# Fitting a minibinder to a Thermoprotei glycosyltransferase

This site on a Thermoprotei glycosyltransferase poses a mixed chemical problem. Aromatic and aliphatic side chains lie close to acidic ones and exposed backbone, so a binder must cover greasy surface while leaving polar groups with partners.

Target: MVILRGSRVKGDEVALEVLRNVNKKVPIHVVFVGGKSLVRHYSKTIGFDFEYSVFSNVSDEVLAKLYSSSDVFLHTSYAESFGLPPLEAMACGTPVVMTDNKGSRDYAIDGFNALISQPGDVKSLSDNLLKVIQDDKLRERMIENGLETAKKFTWAKTVENFEKALKEIN

Starting binder, 79 residues: EFFRKLFRKGKVKIIARRLINRNGDSFFLAALYFNDKAISAGIIDTDDDDEVLSLLNELKEKIKSLFPGLEIVEVKIVQ

In silico complex, binder last:
């Protein structure tokens, strides 16, 4: 599963190159979440050699089902303020292959709940994606560890940390 | 100092969404947005929508008290 966001900072072209690299070694079906026009644009400009489905304007219920029914979530942004989609995927029980986008450092741990590459590192992302696709035991461990990570990332702790920061302002 | 400078003006949203994990457990993921960018998030483990709204509004009131220059645009549950 991939979310397309239509910008270089969000890493759409990196994700597509990774998906093509992996599809050369193992047949994949890509689930795109994002505008049909973005998928059409990339299909014409870059070309796809993999099977795919496109979901746009999805409800939150459908989005959660797409996460939980996917073998892996790929997130290739160069930078995020927080990085909600990898945490959402973890919370739904989806293995995550991602970049070190800085914003996700609060919860993402390489080799535990995600496989993490540097932004723009197509080879490392491709190798990591291939590992998750081909190793059922790795996927099972990442599912369990991702669910545990989400469970510990409570709103109560978020509010408490925010309050501590507010006291420092005063 | 950092938060005061960052949050002097801007638009705030506090949004929760219901998620279902692979095991079928239902819960909420709540997020705090500043100028349409998520800056924080956390899980709320309950089935009670009113409890979720109460927790979101609690943070809203704290923000209003401490950062009166911020516009709170939206506090809701989606789905």
């Amino acid at each position: 599963m991939v979310i397309l966001r239509g910008s270089r900072v969000k890493g759409d072209e990196v994700a597509l190159e990774v998906l093509r690299n992996v599809n050369k070694k193992v047949p994949i079906h890509v689930v795109f979440v994002g505008g049909k026009s973005l998928v059409r644009h990339y299909s014409k400009t870059i070309g796809f050699d993999f099977e795919y489905s496109v979901f746009s304007n999805v409800s939150d219920e459908v989005l959660a089902k797409l996460y939980s029914s996917s073998d892996v979530f790929l997130h290739t942004s160069y930078a995020e303020s927080f990085g909600l989609p990898p945490l959402e995927a973890m919370a739904c029980g989806t293995p995550v292959v991602m970049t070190d986008n800085k914003g996700s450092r609060d919860y993402a741990i390489d080799g535990f709940n995600a496989l993490i590459s540097q932004p723009g590192d197509v080879k490392s992302l491709s190798d990591n994606l291939l590992k998750v696709i081909q190793d059922d035991k790795l996927r099972e461990r990442m599912i369990e560890n991702g669910l545990e990570t989400a469970k510990k990332f409570t709103w109560a702790k978020t509010v408490e940390n925010f309050e501590k920061a507010l006291k420092e302002i005063n | 100092e950092f938060f005061r400078k960052l949050f002097r003006k801007g638009k705030v949203k506090i949004i929760a969404r219901r998620l279902i994990n692979r095991n079928g457990d239902s819960f909420f993921l709540a997020a705090l947005y500043f100028n349409d960018k998520a800056i924080s998030a956390g899980i709320i483990d309950t089935d009670d929508d009113d409890e979720v709204l109460s927790l979101l509004n609690e943070l809203k009131e704290k923000i209003k008290s401490l950062f009166p220059g911020l516009e709170i645009v939206e506090v809701k549950i989606v789905q």

All structures and outcomes here are computed by a model, with no experimental check. Every change is in the binder, and each mutant is compared with the current lead.

## Leucine 29 to methionine

What does a more flexible side chain do in strand 2?

Prediction: affinity is about the same, so leucine stays. Leu29 touches the target's Glu88, and methionine also reaches Leu84 and Leu87. The binder's Ala31 loses contact with Leu84, possibly offsetting that gain.

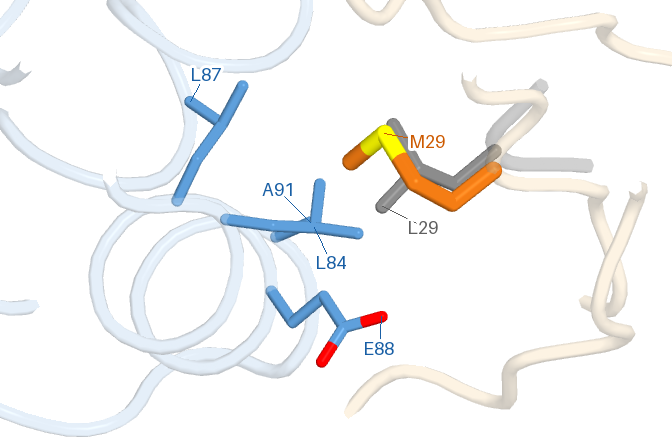
Leucine 29 (gray) to methionine (orange), with target Leu84, Leu87, Glu88 and Ala91 (blue). Here and below, any dashes link polar atoms that lie close in one sampled model; some don't hold up in repeat predictions, and the text doesn't count them.

## Valine 78 to lysine

How does a positive charge near the C-terminus fare?

Prediction: the mutant binds more tightly and becomes the current lead. Valine only grazes the target's Asp60, whereas lysine forms a salt bridge with it, the likely source of the gain.

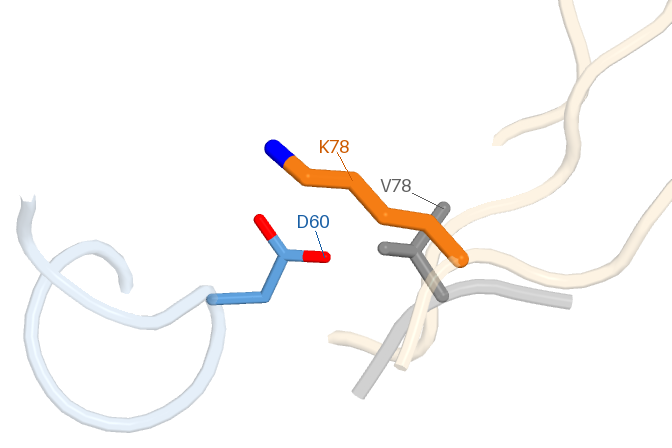
Valine 78 to lysine, beside target Asp60.

## Leucine 32 to glutamate

What happens with an acid in strand 2?

Prediction: it is tolerated but not adopted. Glutamate keeps leucine's contact with the target's Phe162 and adds a hydrogen bond to Thr158, which may repay the cost of partly burying a charge.

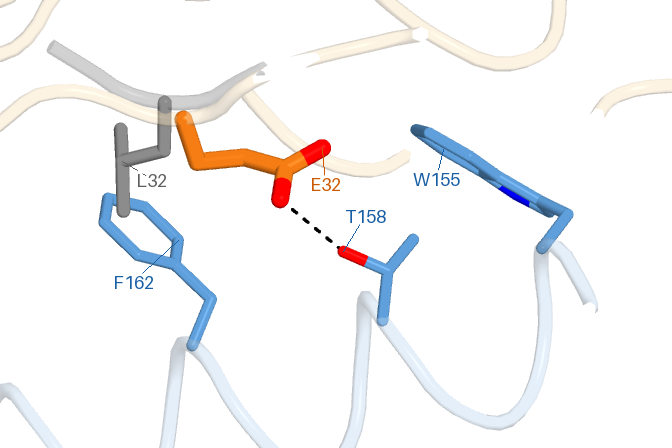
Leucine 32 to glutamate, with target Trp155, Thr158 and Phe162.

## Arginine 8 to leucine, isoleucine 15 to leucine, arginine 22 to lysine, leucine 66 to aspartate

How do these scattered changes combine?

Prediction: together they are advantageous, and all are carried forward. Leu8 rests against the target's Leu166 and Ile169, where the loop's arginine had no lasting contact. Position 15 stays off the interface. Lys22 touches Ser68 but lacks arginine's hydrogen bonds to the target backbone, and Asp66 lies near the like-charged Glu163. The new hydrophobic contact may outweigh these drawbacks, but no change is isolated.

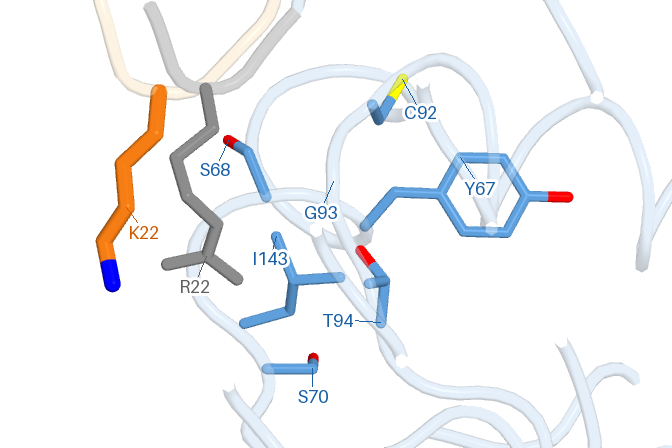
Arginine 22 to lysine, near target Ser68, Cys92, Gly93 and Ile143.

## Arginine 17 to phenylalanine, leucine 19 to tyrosine

What do aromatic rings do in strand 1?

Prediction: binding is far weaker, and the pair is dropped. Tyr19 adds contact with the target's Tyr67 and a hydrogen bond to Glu88, but Phe17 cannot make arginine's salt bridges to Asp60 and Glu88. Losing that charge pairing is a plausible cause, though tyrosine's bulk may contribute.

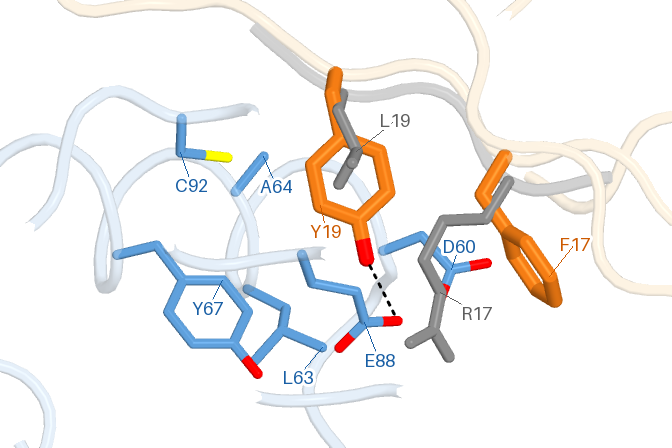
Arginine 17 to phenylalanine and leucine 19 to tyrosine, near target Asp60, Tyr67 and Glu88.

## Lysine 37 to tyrosine, leucine 55 to phenylalanine

And rings in strand 3 and helix 2?

Prediction: they are expected to hurt, so the lead stands. Tyr37 still touches the target's Ser81, and Phe55 keeps contact with Trp155 while adding a backbone hydrogen bond. Elsewhere, the binder's Leu8 and Val12 lose their hold on the target's last helix, which may explain the decline.

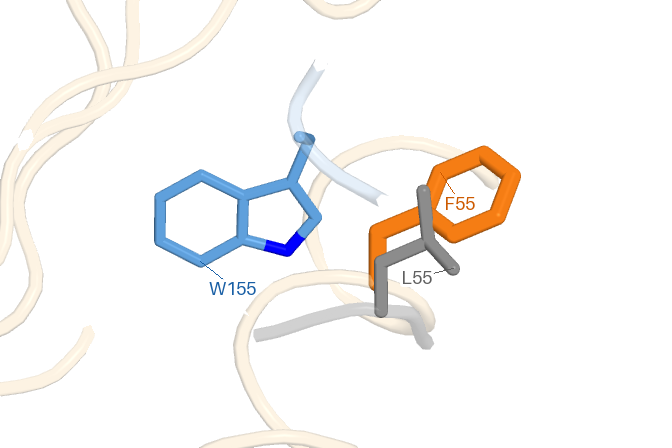
Leucine 55 to phenylalanine, beside target Trp155.

## Arginine 18 to asparagine, lysine 22 to isoleucine, leucine 29 to isoleucine, leucine 55 to methionine

What comes of removing positive charges and reshaping leucines?

Prediction: affinity hardly moves, and none is kept. Position 18 still only brushes the target's Asp60. Ile22 trades Ser68 for Gly93, Ile143 and a backbone hydrogen bond with Cys92. Ile29 adds Leu84, and Met55 stays on Trp155. These positions may be permissive, or the effects may cancel.

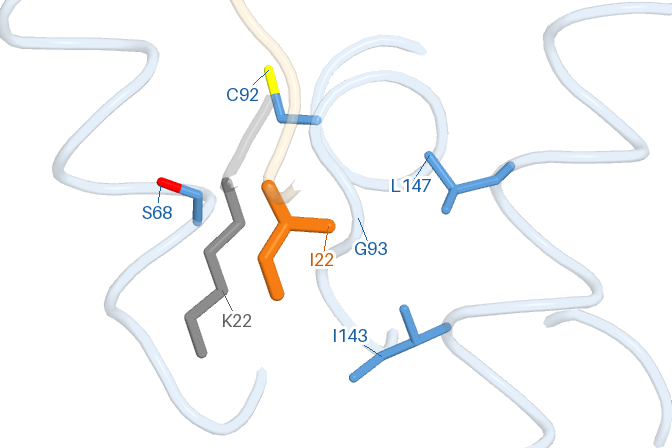
Lysine 22 to isoleucine, with target Ser68, Cys92, Gly93 and Ile143.

## Leucine 32 to phenylalanine

How does a ring compare here?

Prediction: the mutant is less likely to bind, by the model, and is set aside. In the current lead, Leu32 nestles against the target's Trp155, Thr158 and Phe162. Phenylalanine leaves them for Leu166, which the binder's Leu8 stops touching. Since glutamate is tolerated, size and shape seem to matter more than greasiness.

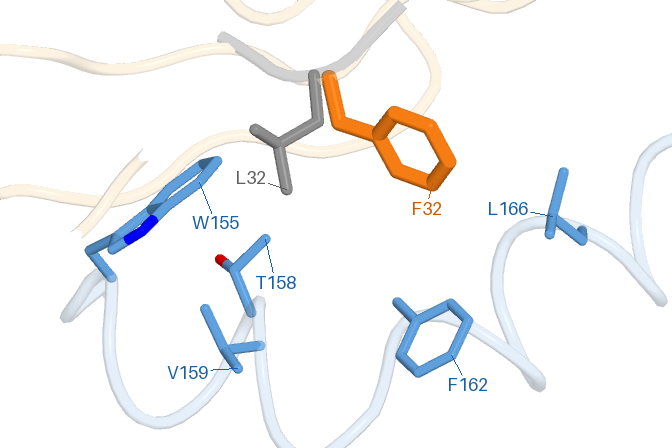
Leucine 32 to phenylalanine, with target Trp155, Thr158, Phe162 and Leu166.

## Leucine 59 to alanine

What does trimming a side chain in helix 2 do?

Prediction: affinity is higher, making this the current lead. Alanine keeps leucine's contacts with the target's Trp155 and Val159. Meanwhile the binder's Ile14 gains Trp155, Leu32 gains Val159 and Phe34 gains Phe162. The smaller residue probably lets its neighbours settle against the target helix.

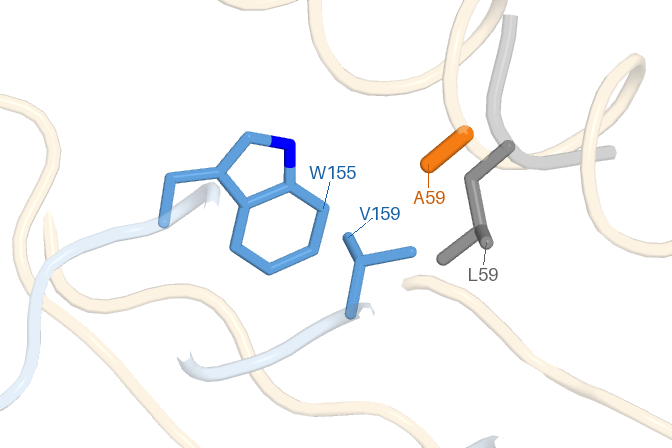
Leucine 59 to alanine, against target Trp155 and Val159.

## Serine 26 to glutamate, leucine 29 to methionine

How does methionine fare alongside another strand 2 change?

Prediction: the pair is expected to help, and both join the lead. Met29 adds the target's Leu84 to leucine's contacts with Leu87 and Glu88, while position 26 makes no persistent contact either way. Methionine alone is neutral in the starting binder, so the contacts leave the source of the gain unclear.

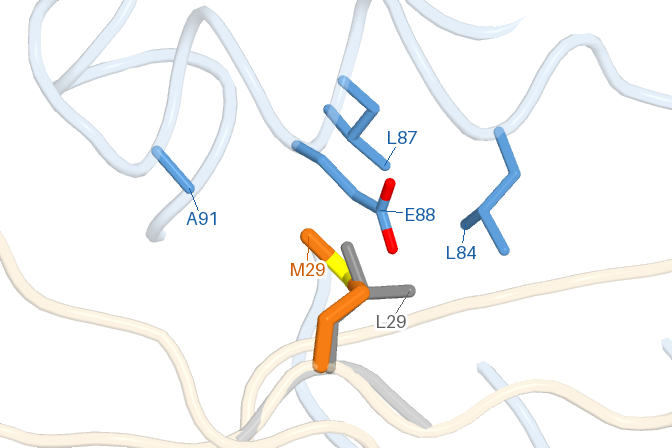
Leucine 29 to methionine, with target Leu84, Leu87, Glu88 and Ala91.

## Phenylalanine 27 to tyrosine

What difference does a hydroxyl make in strand 2?

Prediction: it is damaging, so phenylalanine remains. Tyrosine still lies against the target's Ala91 and adds a hydrogen bond to its backbone. However, the binder's Leu19 loses Ala64 and Tyr67, and Lys22 loses a hydrogen bond to Ser68. Accommodating the hydroxyl may displace these neighbours.

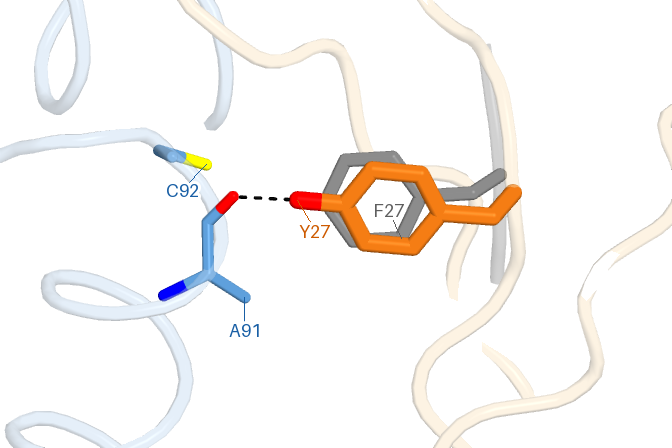
Phenylalanine 27 to tyrosine, beside target Ala91 and Cys92.

## Glutamate 1 to aspartate, methionine 29 to aspartate, phenylalanine 34 to tyrosine, alanine 41 to glycine

What is the combined effect at the N-terminus and in the sheet?

Prediction: affinity is much lower, and all are discarded. Asp29 gives up the target's Leu84 and Leu87 and puts negative charge beside Glu88. Gly41 loses Phe82, Asp1 loses Lys167, and Tyr34 keeps phenylalanine's contacts. Repulsion and lost packing at position 29 are likely contributors, though the blame cannot be divided.

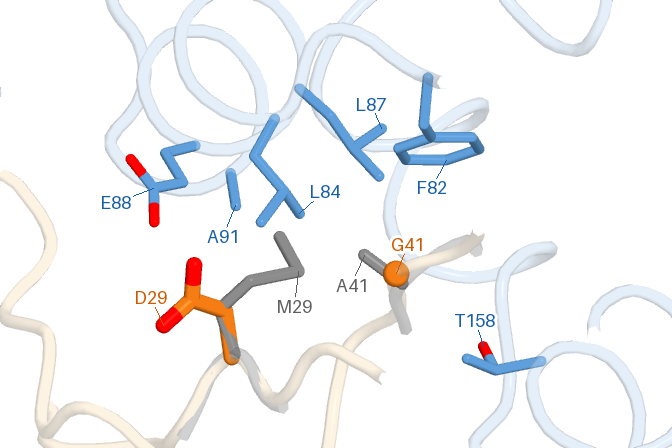
Methionine 29 to aspartate and alanine 41 to glycine, near target Phe82, Leu84, Leu87 and Glu88.

## Leucine 8 to isoleucine

Does branching matter in this loop?

Prediction: binding is essentially unchanged, and leucine stays. Both isomers touch the target's Leu166, suggesting that either aliphatic shape serves.

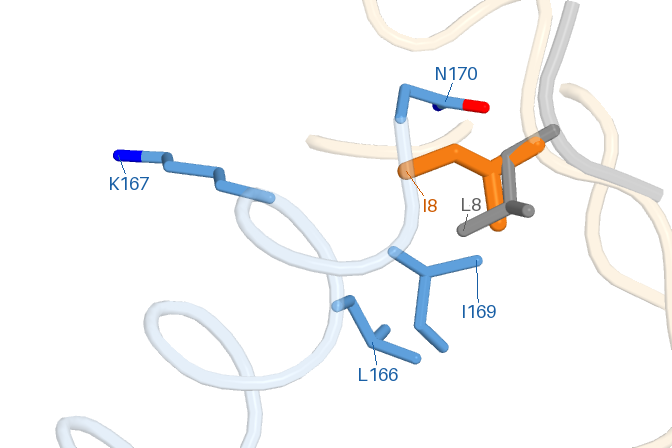
Leucine 8 to isoleucine, near target Leu166 and Ile169.

## Arginine 18 to isoleucine, leucine 19 to phenylalanine, serine 40 to lysine, isoleucine 43 to valine

How do these changes in strands 1 and 3 play out?

Prediction: the mutant binds far more weakly and is not kept. Lys40 forms a salt bridge with the target's Asp106 but loses serine's hydrogen bond to the Thr158 backbone. Phe19 reaches Leu63, which the binder's Arg17 stops touching. Ile18 remains marginal, and Val43 preserves the backbone pairing. The lost hydrogen bond or crowding by the ring could be responsible.

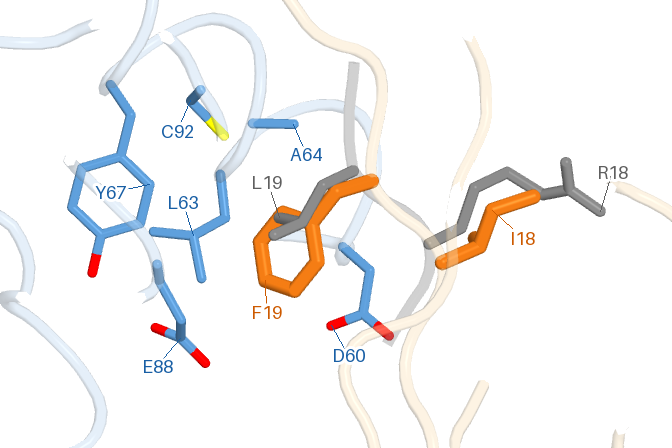
Arginine 18 to isoleucine and leucine 19 to phenylalanine, near target Asp60, Leu63, Tyr67 and Glu88.

## Alanine 41 to valine, leucine 56 to phenylalanine

What does extra bulk do in strand 3 and helix 2?

Prediction: it is expected to hurt, leaving the lead unchanged. Val41 stays on the target's Phe82 and adds Leu84, while Phe56 remains on Trp155. Yet the binder's Met29 loses Leu84, and backbone hydrogen bonds to Ser81 and Trp155 disappear. The larger residues may wedge the surfaces apart.

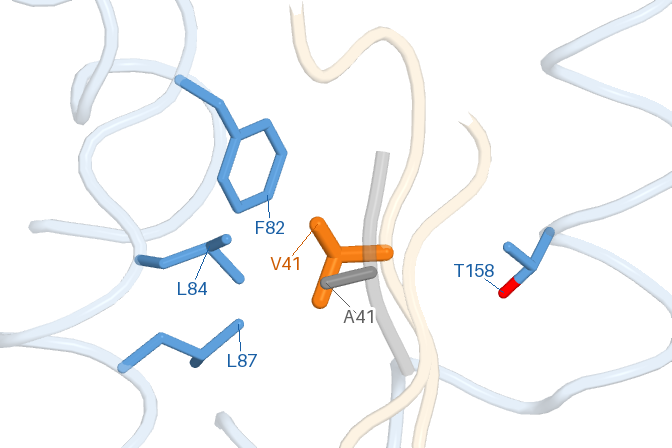
Alanine 41 to valine, with target Phe82, Leu84, Leu87 and Thr158.

## Valine 12 to lysine, leucine 56 to proline

What follows from a charge in strand 1 and a proline in helix 2?

Prediction: the pair is severely damaging and is dropped. Val12 and Leu56 normally touch the target's Phe162 and Trp155, but the model cannot place this mutant with confidence. Burying lysine or disrupting the helix with proline could each explain that.

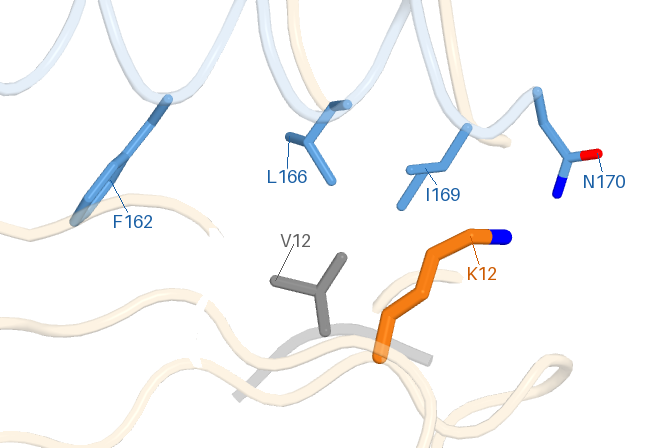
Valine 12 to lysine, with target Phe162, Leu166, Ile169 and Asn170.

## What this target wants

The best design combines Leu8, Leu15, Lys22, Glu26, Met29, Ala59, Asp66 and Lys78. It is predicted to bind far more tightly than the starting binder, with a confidently modelled interface.

Final binder: EFFRKLFLKGKVKILARRLINKNGDEFFMAALYFNDKAISAGIIDTDDDDEVLSLLNEAKEKIKSDFPGLEIVEVKIKQ

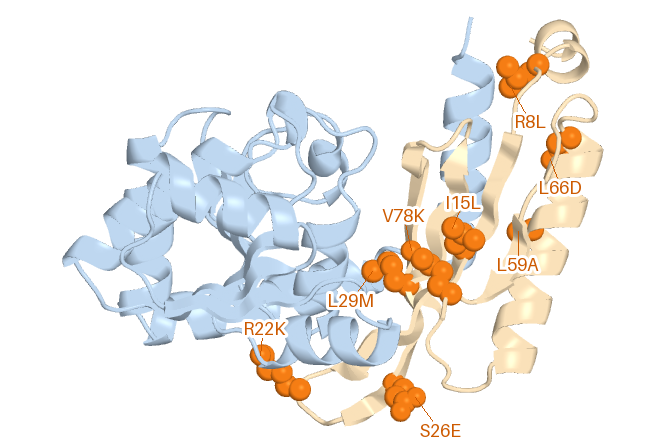
The final complex, with the target pale blue, the binder pale orange and changed side chains as orange spheres.

The predictions favor well-fitted hydrophobic cover for the target's Trp155, Val159, Phe162 and Leu166. The binder supplies it with aliphatic residues at 8, 12, 14, 32 and 56, phenylalanine at 34 and a small alanine at 59. Methionine or a similar residue at 29 suits the target's Leu84 and Leu87, and phenylalanine at 27 suits Ala91.

They also favor positive charge facing the target's Asp60 and Glu88, as the binder's Arg17 provides. Lys78 is predicted to help when introduced, although its salt bridge is not evident in the final model. Strand 3 forms backbone hydrogen bonds with the target's Phe82, Phe153, Trp155 and Thr158, and the best design keeps small residues there at 40 and 41.

The clearest things to avoid are phenylalanine at 32 and tyrosine at 27, each predicted to hurt alone. Combined changes also argue, less directly, against rings at 19, an acid at 29, lysine at 12 and proline in helix 2. A new contact is worth little if it costs the neighbouring residues theirs.